# Maturing a Nanobody Against a VapC Family Toxin, Candidate by Candidate

The target is a type II toxin-antitoxin system VapC family toxin from Dyadobacter, and the binder is a nanobody.

Target sequence: MGKRYLLDTNTIIDFCAFLLPPESHKQIAQIIDNEPVISVVNKIELLSFSSVPVEIIWLVENAIVINLDEQIVNRTILIRKTYKIKLPDAIIAATVLEYDLTLLYRNLSDFERIIHLEVHNPHIFKEFI

Starting nanobody sequence: QVQLQESGGGLVQPGGSLRLSCAASGSLGDGAPHGWYRQAPGKQREQVATIISERGIIYADSVKGRFTISRDNAKNTVYLQMNSLKPEDTAVYYCNAIYAVGPGTRTDSWGQGTQVTVSS

Predicted complex (target, then binder):
């Protein structure tokens, strides 16, 4: 099985607004066409605006949405005991770790200290080995 | 410095068909997504069809099943096939090319538009 990616809220916004460099857009488009993954936190954030672009609605409807379950809740608790991290980001990190995913997220420094968490900046996206 | 030229608009009876074309000049590479938008007098411009990925082709609900967007990368051209046209489809149709020039920064190119009029 190939590597699977969780797309953070801002990654989806930047993709749908065509703000990624062309090479990165092309690569992320391939991920989006092949089982894109988001957290329930990402879904809530994306759909909470009073006016949501149809491209974002399409993406959320075609993504695998990972809900909170006991395993993710327990790992979120552990992450928040160990690191100073906001609750939404802790849930996303826990989801990424529980499902052995790679997080596509712009500001790597927010997650760099979390052990085993693989994060890649979608604006500098390269093919992974 | 991409320039876009729309063509294929005109007057058509309800139930008729038109095919719009948007030819791009200059270098876009393969990754310049294209969309079609339309604007009727006194209304806001609305999305009609957008290509965001090979499978990510999004249509406005009002045109779904009647319109088809496609792209020919070799010709730097995007098309909108419009079938079963209705008076409500009357508008100026614009194509759009967007490409990023850096992180979080983009350049939009818009055509001048082509009029589509659906009328008995």
């Amino acid at each position: 099985m190939g590597k699977r990616y969780l797309l953070d809220t801002n990654t989806i916004i930047d993709f749908c607004a065509f703000l990624l460099p062309p090479e990165s857009h092309k690569q992320i488009a391939q991920i989006i066409d092949n089982e894109p993954v988001i957290s329930v936190v990402n879904k809530i954030e994306l759909l909470s605006f009073s006016s949501v672009p149809v491209e974002i609605i399409w993406l959320v409807e075609n993504a695998i949405v990972i809900n909170l379950d006991e395993q993710i809740v327990n790992r979120t608790i552990l992450i928040r005991k160990t690191y100073k991290i906001k609750l939404p980001d802790a849930i996303i990190a826990a989801t990424v770790l529980e499902y052995d995913l790679t997080l596509l997220y712009r500001n790597l420094s927010d997650f760099e200290r979390i052990i085993h968490l693989e994060v890649h900046n979608p604006h500098i996206f390269k093919e992974f080995i | 410095q991409v320039q876009l030229q729309e063509s294929g608009g005109g007057l058509v009876q309800p139930g008729g068909s038109l095919r719009l074309s948007c030819a791009a000049s200059g270098s876009l590479g393969d990754g310049a997504p294209h969309g079609w938008y339309r604007q009727a007098p006194g209304k806001q411009r609305e999305q009609v069809a957008t290509i965001i990925s090979e499978r990510g082709i999004i249509y406005a609900d009002s045109v779904k099943g009647r319109f088809t967007i496609s792209r020919d990368n070799a010709k730097n051209t995007v098309y909108l096939q419009m079938n079963s046209l209705k008076p409500e489809d009357t508008a100026v149709y614009y194509c759009n090319a967007i490409y990023a020039v850096g992180p979080g920064t983009r350049t939009d190119s818009w055509g001048q538009g082509t009029q589509v009029t659906v009328s008995s």

Every structure and every outcome described here was computed, not measured, so real binding could turn out differently.

## 1. P33R and G56M

The first candidate carried two mutations, P33R in CDR1 and G56M in CDR2, with residues counted straight along each chain. It outperformed the starting design in silico and became the best design so far. Pro33 had only packed against the target's Phe18. Arg33 kept that contact and added a salt bridge to the target's Glu55, a natural pairing of opposite charges. Gly56 had made only light contact with Asp33 and Trp58, whereas Met56 lay against Glu55, Trp58 and Leu59. The pose also shifted, costing some contacts elsewhere, and the two mutations were not tested apart.

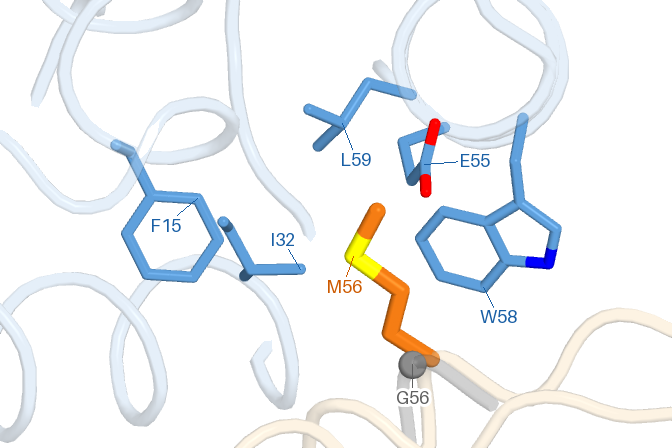
Close-up of G56M, with the old side chain in gray, the new one in orange and the target's Phe15, Ile32, Glu55, Trp58 and Leu59 in blue. Each close-up shows one of several predicted models, with close polar atoms joined by dashes; the discussion ignores those that don't recur across predictions.

## 2. M56R and R106M

The next candidate changed Met56 in CDR2 to arginine and Arg106 in CDR3 to methionine. A large predicted loss followed, so the best design so far was kept. Met56 had been packing on Glu55, Trp58 and Leu59 of the target. Arg106 had packed on Phe18, and its side chain had hydrogen-bonded to the backbone of Ala17. The variant gave no trustworthy pose, so its new contacts cannot be described. One possible reason is that methionine, being nonpolar, was poorly suited to replace the hydrogen bond at position 106.

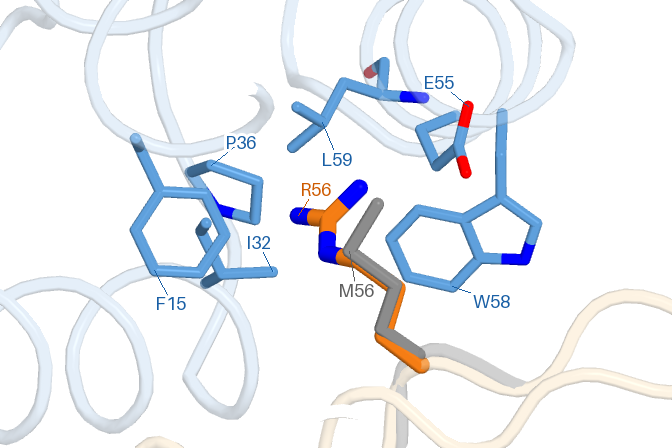
Close-up of M56R laid onto the earlier design's pose, with the target's Phe15, Ile32, Pro36, Glu55, Trp58 and Leu59.

## 3. R33F, S53A and G104A

Three mutations came together here: R33F in CDR1, S53A in CDR2 and G104A in CDR3. The candidate was predicted to bind far worse than the best design so far, which stayed in place. Arg33 had held the salt bridge to the target's Glu55 while packing on Phe18. Ser53 had hydrogen-bonded to Asp33, and Gly104 had shared a backbone-to-backbone hydrogen bond with Leu19. How the replacements sat could not be modelled reliably. Phenylalanine has no charge to offer Glu55 and alanine has no hydroxyl for Asp33, which may have contributed, though the three changes cannot be separated.

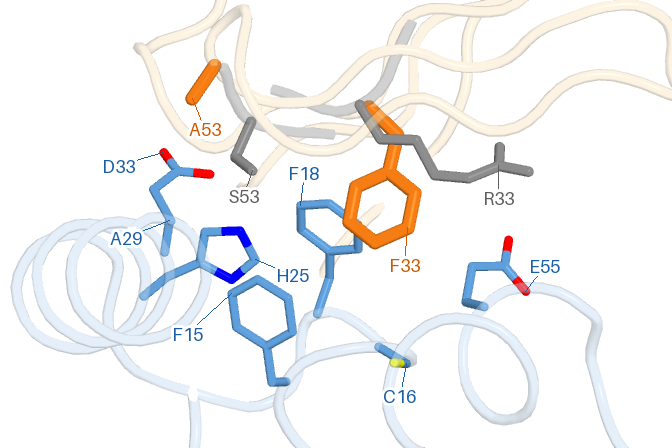
Close-up of R33F and S53A laid onto the earlier design's pose, with the target's Phe15, Cys16, Phe18, His25, Ala29, Asp33 and Glu55.

## 4. S53F and Y99F

This candidate put phenylalanine at two places, S53F in CDR2 and Y99F in CDR3. It ranked far lower than the best design so far and was not carried forward. Ser53 had supplied a hydrogen bond to the target's Asp33, while Tyr99 had made only slight contact with Phe18. With the mutations in place, the model could not commit to a binding arrangement. Phenylalanine is larger than serine and cannot hydrogen-bond through its side chain, so position 53 is a plausible source of trouble, but Y99F was never tried alone.

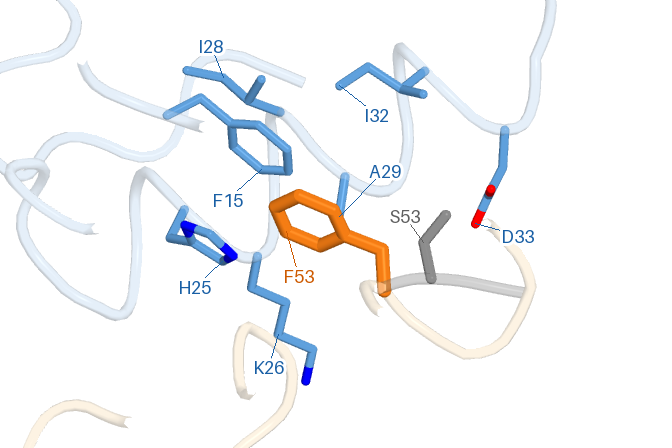
Close-up of S53F laid onto the earlier design's pose, with the target's Phe15, His25, Lys26, Ile28, Ala29, Ile32 and Asp33.

## 5. R33Y, M56A and A100Y

Here R33Y in CDR1 was joined by M56A in CDR2 and A100Y in CDR3. In silico, the candidate underperformed the best design so far by a wide margin, and that design remained the one to beat. Before the change, Arg33 paired with the target's Glu55 and packed on Phe18, Met56 covered Glu55, Trp58 and Leu59, and Ala100 rested on Pro22. The new side chains had no dependable placement. Tyrosine lacks arginine's positive charge, which may have weakened the tie to Glu55. The other two mutations could equally have mattered.

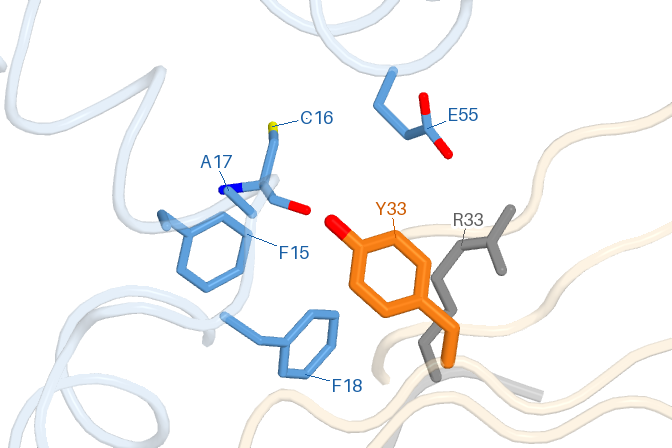
Close-up of R33Y laid onto the earlier design's pose, with the target's Phe15, Cys16, Ala17, Phe18 and Glu55.

## 6. I58K and T105L

One mutation in this candidate was I58K, in CDR2; the other was T105L, in CDR3. The result was a large predicted loss, and the best design so far did not change. Ile58 had packed against Val54, Glu55 and Trp58 of the target, and Thr105 had only grazed Phe18. No believable pose emerged for the variant. Lysine's charge might have suited Glu55, but it is a poor match for the nonpolar surroundings of Val54 and Trp58, a likely though unproven part of the problem.

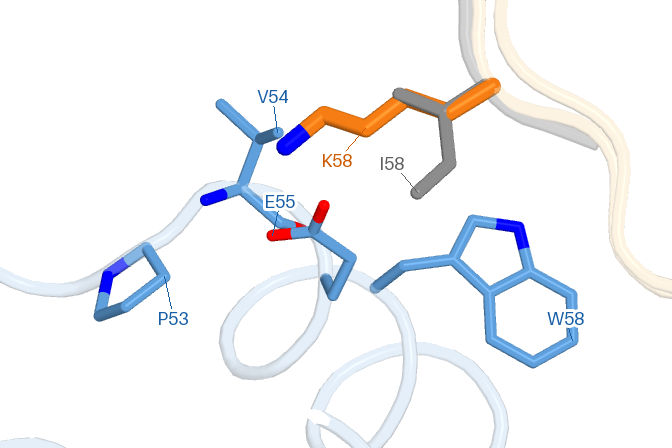
Close-up of I58K laid onto the earlier design's pose, with the target's Pro53, Val54, Glu55 and Trp58.

## 7. S53H and T105G

Position 53 in CDR2 was changed again, this time by S53H, alongside T105G in CDR3. The candidate was predicted to bind far worse, leaving the best design so far untouched. The residue being replaced, Ser53, had hydrogen-bonded to the target's Asp33, and Thr105 had touched Phe18 only lightly. Again the modelled complex was too uncertain to read contacts from. Histidine can form hydrogen bonds, so lost polarity is not an obvious explanation; its greater size may be a better one.

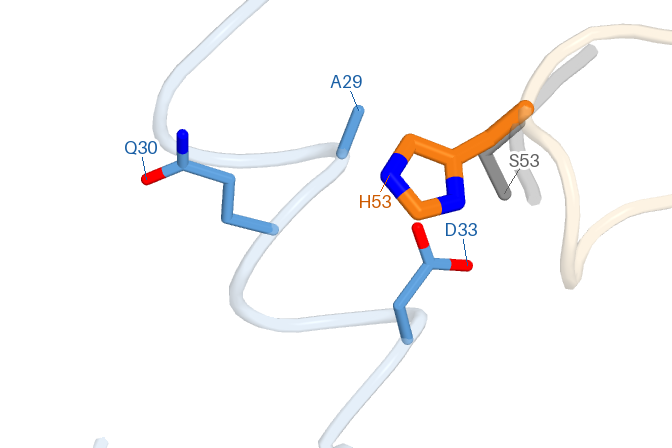
Close-up of S53H laid onto the earlier design's pose, with the target's Ala29, Gln30 and Asp33.

## 8. I52V and V101L

Two conservative mutations made up this candidate, I52V in CDR2 and V101L in CDR3. It ranked higher than the best design so far and took its place. Ile52 had packed on the target's Phe15 and Glu55; the smaller Val52 kept Phe15 and let Glu55 go. Val101 had no steady contact with the target, and Leu101 gained only a faint one with Pro22. Elsewhere, Ala100 began packing on Phe18, while Gly104 lost its backbone hydrogen bond with Leu19. These mixed changes do not clearly explain the predicted gain.

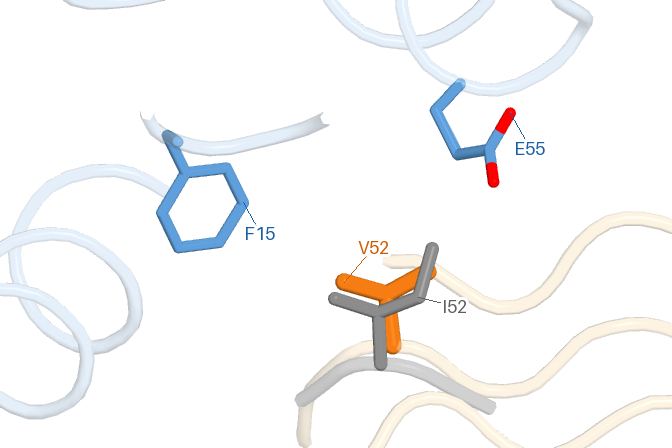
Close-up of I52V, with the target's Phe15 and Glu55.

## 9. R33K, S53Y and R55K

This candidate combined R33K in CDR1 with S53Y and R55K in CDR2. It fell far below the best design so far in silico and was set aside. Arg33 had bridged to the target's Glu55 and packed on Phe18, and Ser53 had hydrogen-bonded to Asp33. Arg55 had packed on Asp33 and Trp58, with its backbone also hydrogen-bonded to Asp33. The variant's pose could not be trusted. Because both lysines keep a positive charge, loss of charge cannot be the reason; the bulk of Tyr53 is one candidate explanation.

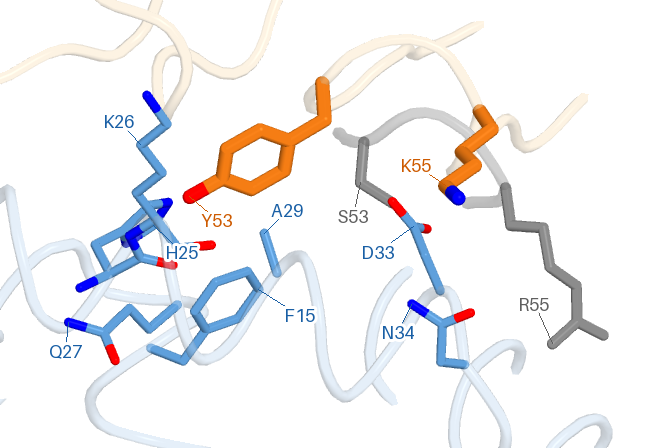
Close-up of R55K and S53Y laid onto the earlier design's pose, with the target's Phe15, His25, Lys26, Gln27, Ala29, Asp33 and Asn34.

## 10. I58L and I98L

Isoleucine became leucine twice, through I58L in CDR2 and I98L in CDR3. The candidate was predicted to bind worse, so the best design so far stood. Leu58 packed on the target's Val54, Glu55 and Trp58 just as Ile58 had, and Leu98 stayed on Phe18 as Ile98 had. The differences lay elsewhere: Met56 lost contact with Ile32, Ala100 lost Phe18, and Asp30 gained packing on Lys26. The contacts of the mutated residues themselves do not account for the drop.

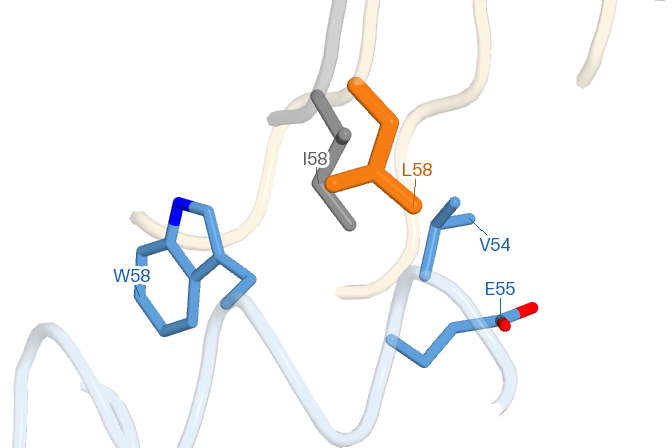
Close-up of I58L, with the target's Val54, Glu55 and Trp58.

## 11. S53T, I98L and R106N

I98L returned in this candidate, now with S53T in CDR2 and R106N in CDR3. It outperformed the best design so far in silico and replaced it. Thr53 kept the hydrogen bond to the target's Asp33 and added packing on Phe15 and Ala29, plausibly because threonine retains serine's hydroxyl while adding a methyl group. Leu98 reached Ala17 as well as Phe18. Asn106 exchanged arginine's packing on Phe18 for packing on Leu19 and a side-chain hydrogen bond to the backbone of Ala17. Some contacts with Lys26, His25 and Ile32 were lost, and no single mutation can claim the gain.

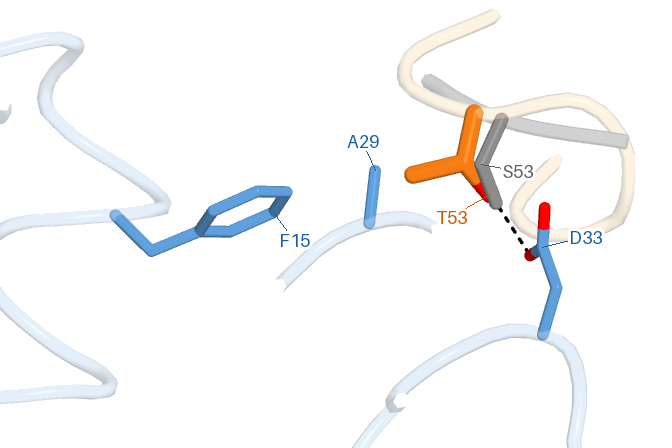
Close-up of S53T, with the target's Phe15, Ala29 and Asp33.

## 12. I58L and G102E

I58L was tried again, together with G102E in CDR3. This was a large predicted loss, and the best design so far was retained. Leu58 repeated the packing of Ile58 on the target's Val54, Glu55 and Trp58, while position 102 had no steady contact before or after. Val52, however, lost both Phe15 and Phe18, and Leu98 lost Ala17. Those losses fit the lower ranking, but the contacts do not show which mutation caused them.

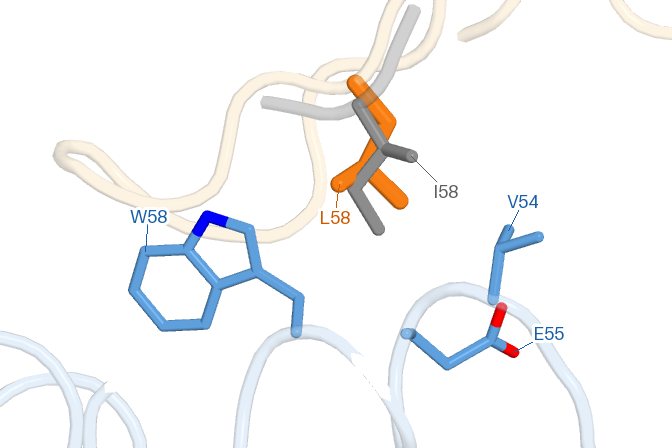
Close-up of I58L, with the target's Val54, Glu55 and Trp58.

## 13. I58L, G102E and T105S

The same pair reappeared with a third mutation, T105S in CDR3. Once more the candidate ranked far lower than the best design so far, which was kept. Leu58 held the target's Glu55 and Trp58 but not Val54, Glu102 only brushed Pro22, and Ser105 lost Thr105's light contacts with Phe18 and Leu19. Asn106 moved from Leu19 to Phe18, and Leu98 let go of Ala17. The scattered changes offer no single clear reason.

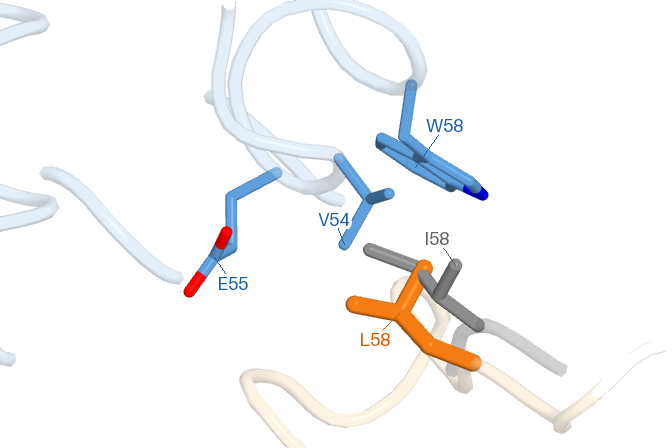
Close-up of I58L in the candidate that also carried G102E and T105S, with the target's Val54, Glu55 and Trp58.

## 14. G31N and I58L

This candidate paired I58L with G31N in CDR1. It was predicted to bind about as well as the best design so far, so nothing was carried forward. Leu58 matched Ile58's packing on the target's Val54, Glu55 and Trp58. Gly31 had lightly touched Phe18; Asn31 spread similarly light contacts over Phe18, Pro22, His25 and Lys26, while Val52 lost Phe15. Since I58L was tolerated here, G102E becomes the likelier culprit in the two preceding candidates, unless G31N compensated for a cost.

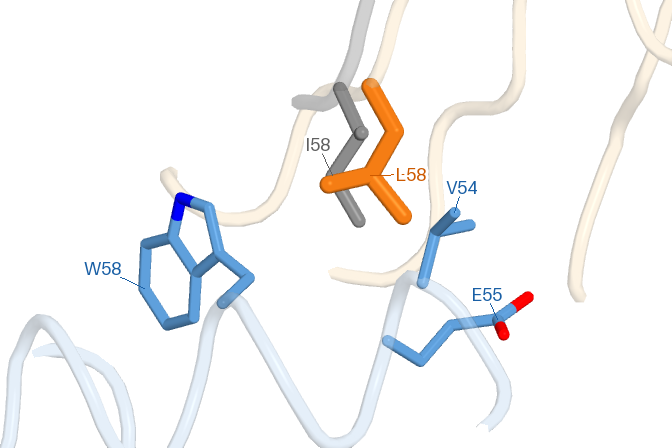
Close-up of I58L in the candidate that also carried G31N, with the target's Val54, Glu55 and Trp58.

## 15. Y99W and T105S

Both mutations lay in CDR3: Y99W and T105S. The candidate was predicted to bind far worse, and the best design so far held its position. Trp99 touched the target's Phe18 as lightly as Tyr99 had, and Ser105 kept a slight contact with Phe18 but lost the one with Leu19. The whole pose shifted, with Leu98 losing Ala17 and Asn106 losing Leu19. Contacts at the mutated positions changed too little to explain so large a drop.

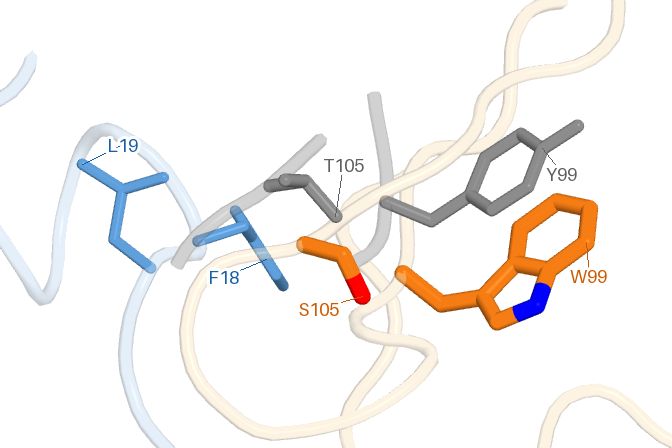
Close-up of T105S and Y99W, with the target's Phe18 and Leu19.

## 16. G31A and I58W

G31A in CDR1 was combined with I58W in CDR2. The candidate underperformed by a large margin in silico, so the best design so far was not replaced. The binder's new Trp58 still packed on the target's Val54 and Glu55 but lost the target's own Trp58, and Ala31 gave up Gly31's faint touch on Phe18. Arg33 lost its salt bridge to Glu55, Leu98 lost Ala17, and Asn106 lost its hydrogen bond to the backbone of Ala17. Tryptophan's bulk may have disturbed the fit, though G31A could have contributed.

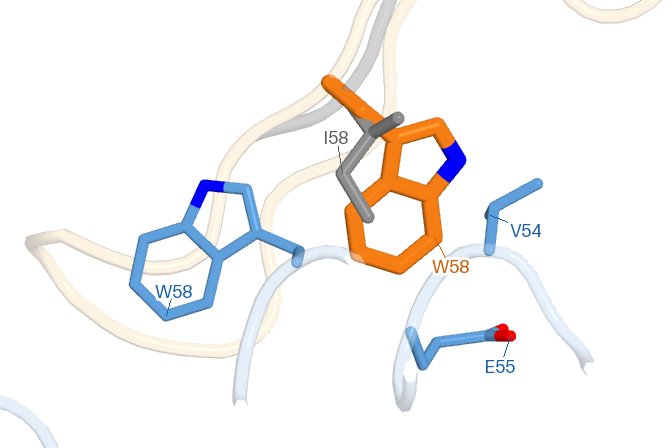
Close-up of I58W, with the target's Val54, Glu55 and Trp58.

## The overall best

The overall best was the eleventh candidate, which carried P33R, I52V, S53T, G56M, I98L, V101L and R106N relative to the start. It was predicted to bind far better than the starting design.

Best nanobody sequence: QVQLQESGGGLVQPGGSLRLSCAASGSLGDGARHGWYRQAPGKQREQVATIVTERMIIYADSVKGRFTISRDNAKNTVYLQMNSLKPEDTAVYYCNALYALGPGTNTDSWGQGTQVTVSS

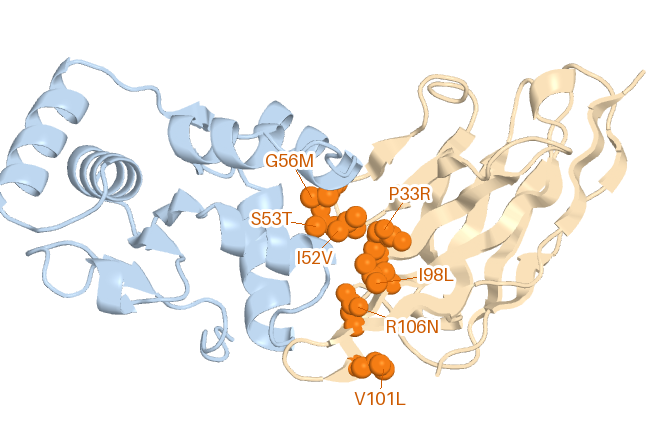
The whole final complex, with the target in pale blue, the binder in pale orange and the side chains that differ from the start as orange spheres.

## What this target wants from a binder

The predictions favor a CDR2 that does most of the work. At position 53 they favor a small side chain with a hydroxyl, best as threonine, facing the target's Asp33, Phe15 and Ala29. Alanine, phenylalanine, histidine and tyrosine all appeared in candidates that fell far behind, though always with other mutations. Position 58 favors a medium-sized, nonpolar side chain against Val54 and Trp58: isoleucine served well and leucine was tolerated once, while lysine and tryptophan came with large predicted losses. Valine at 52 suits Phe15 and Phe18, and methionine at 56 suits Glu55 and Trp58. Arg55 is best left alone, since its one replacement, lysine, came in a failing trio.

In CDR1, arginine at 33 is favored for its pairing with Glu55 and packing on Phe18; phenylalanine, tyrosine and lysine all came in far weaker candidates. In CDR3, leucine at 98 can cover Ala17 and Phe18, and asparagine at 106 can hydrogen-bond to the backbone of Ala17 while packing on Leu19. Leucine at 98 was also part of one weaker candidate, so its own value is unsettled.

The predictions advise against bulk at 53 and against charge or great bulk at 58. They also urge caution at 99, 102 and 105: these positions touched the target little or not at all, yet every candidate that changed them ranked far lower. Whether those mutations were to blame remains open, because none was tested alone.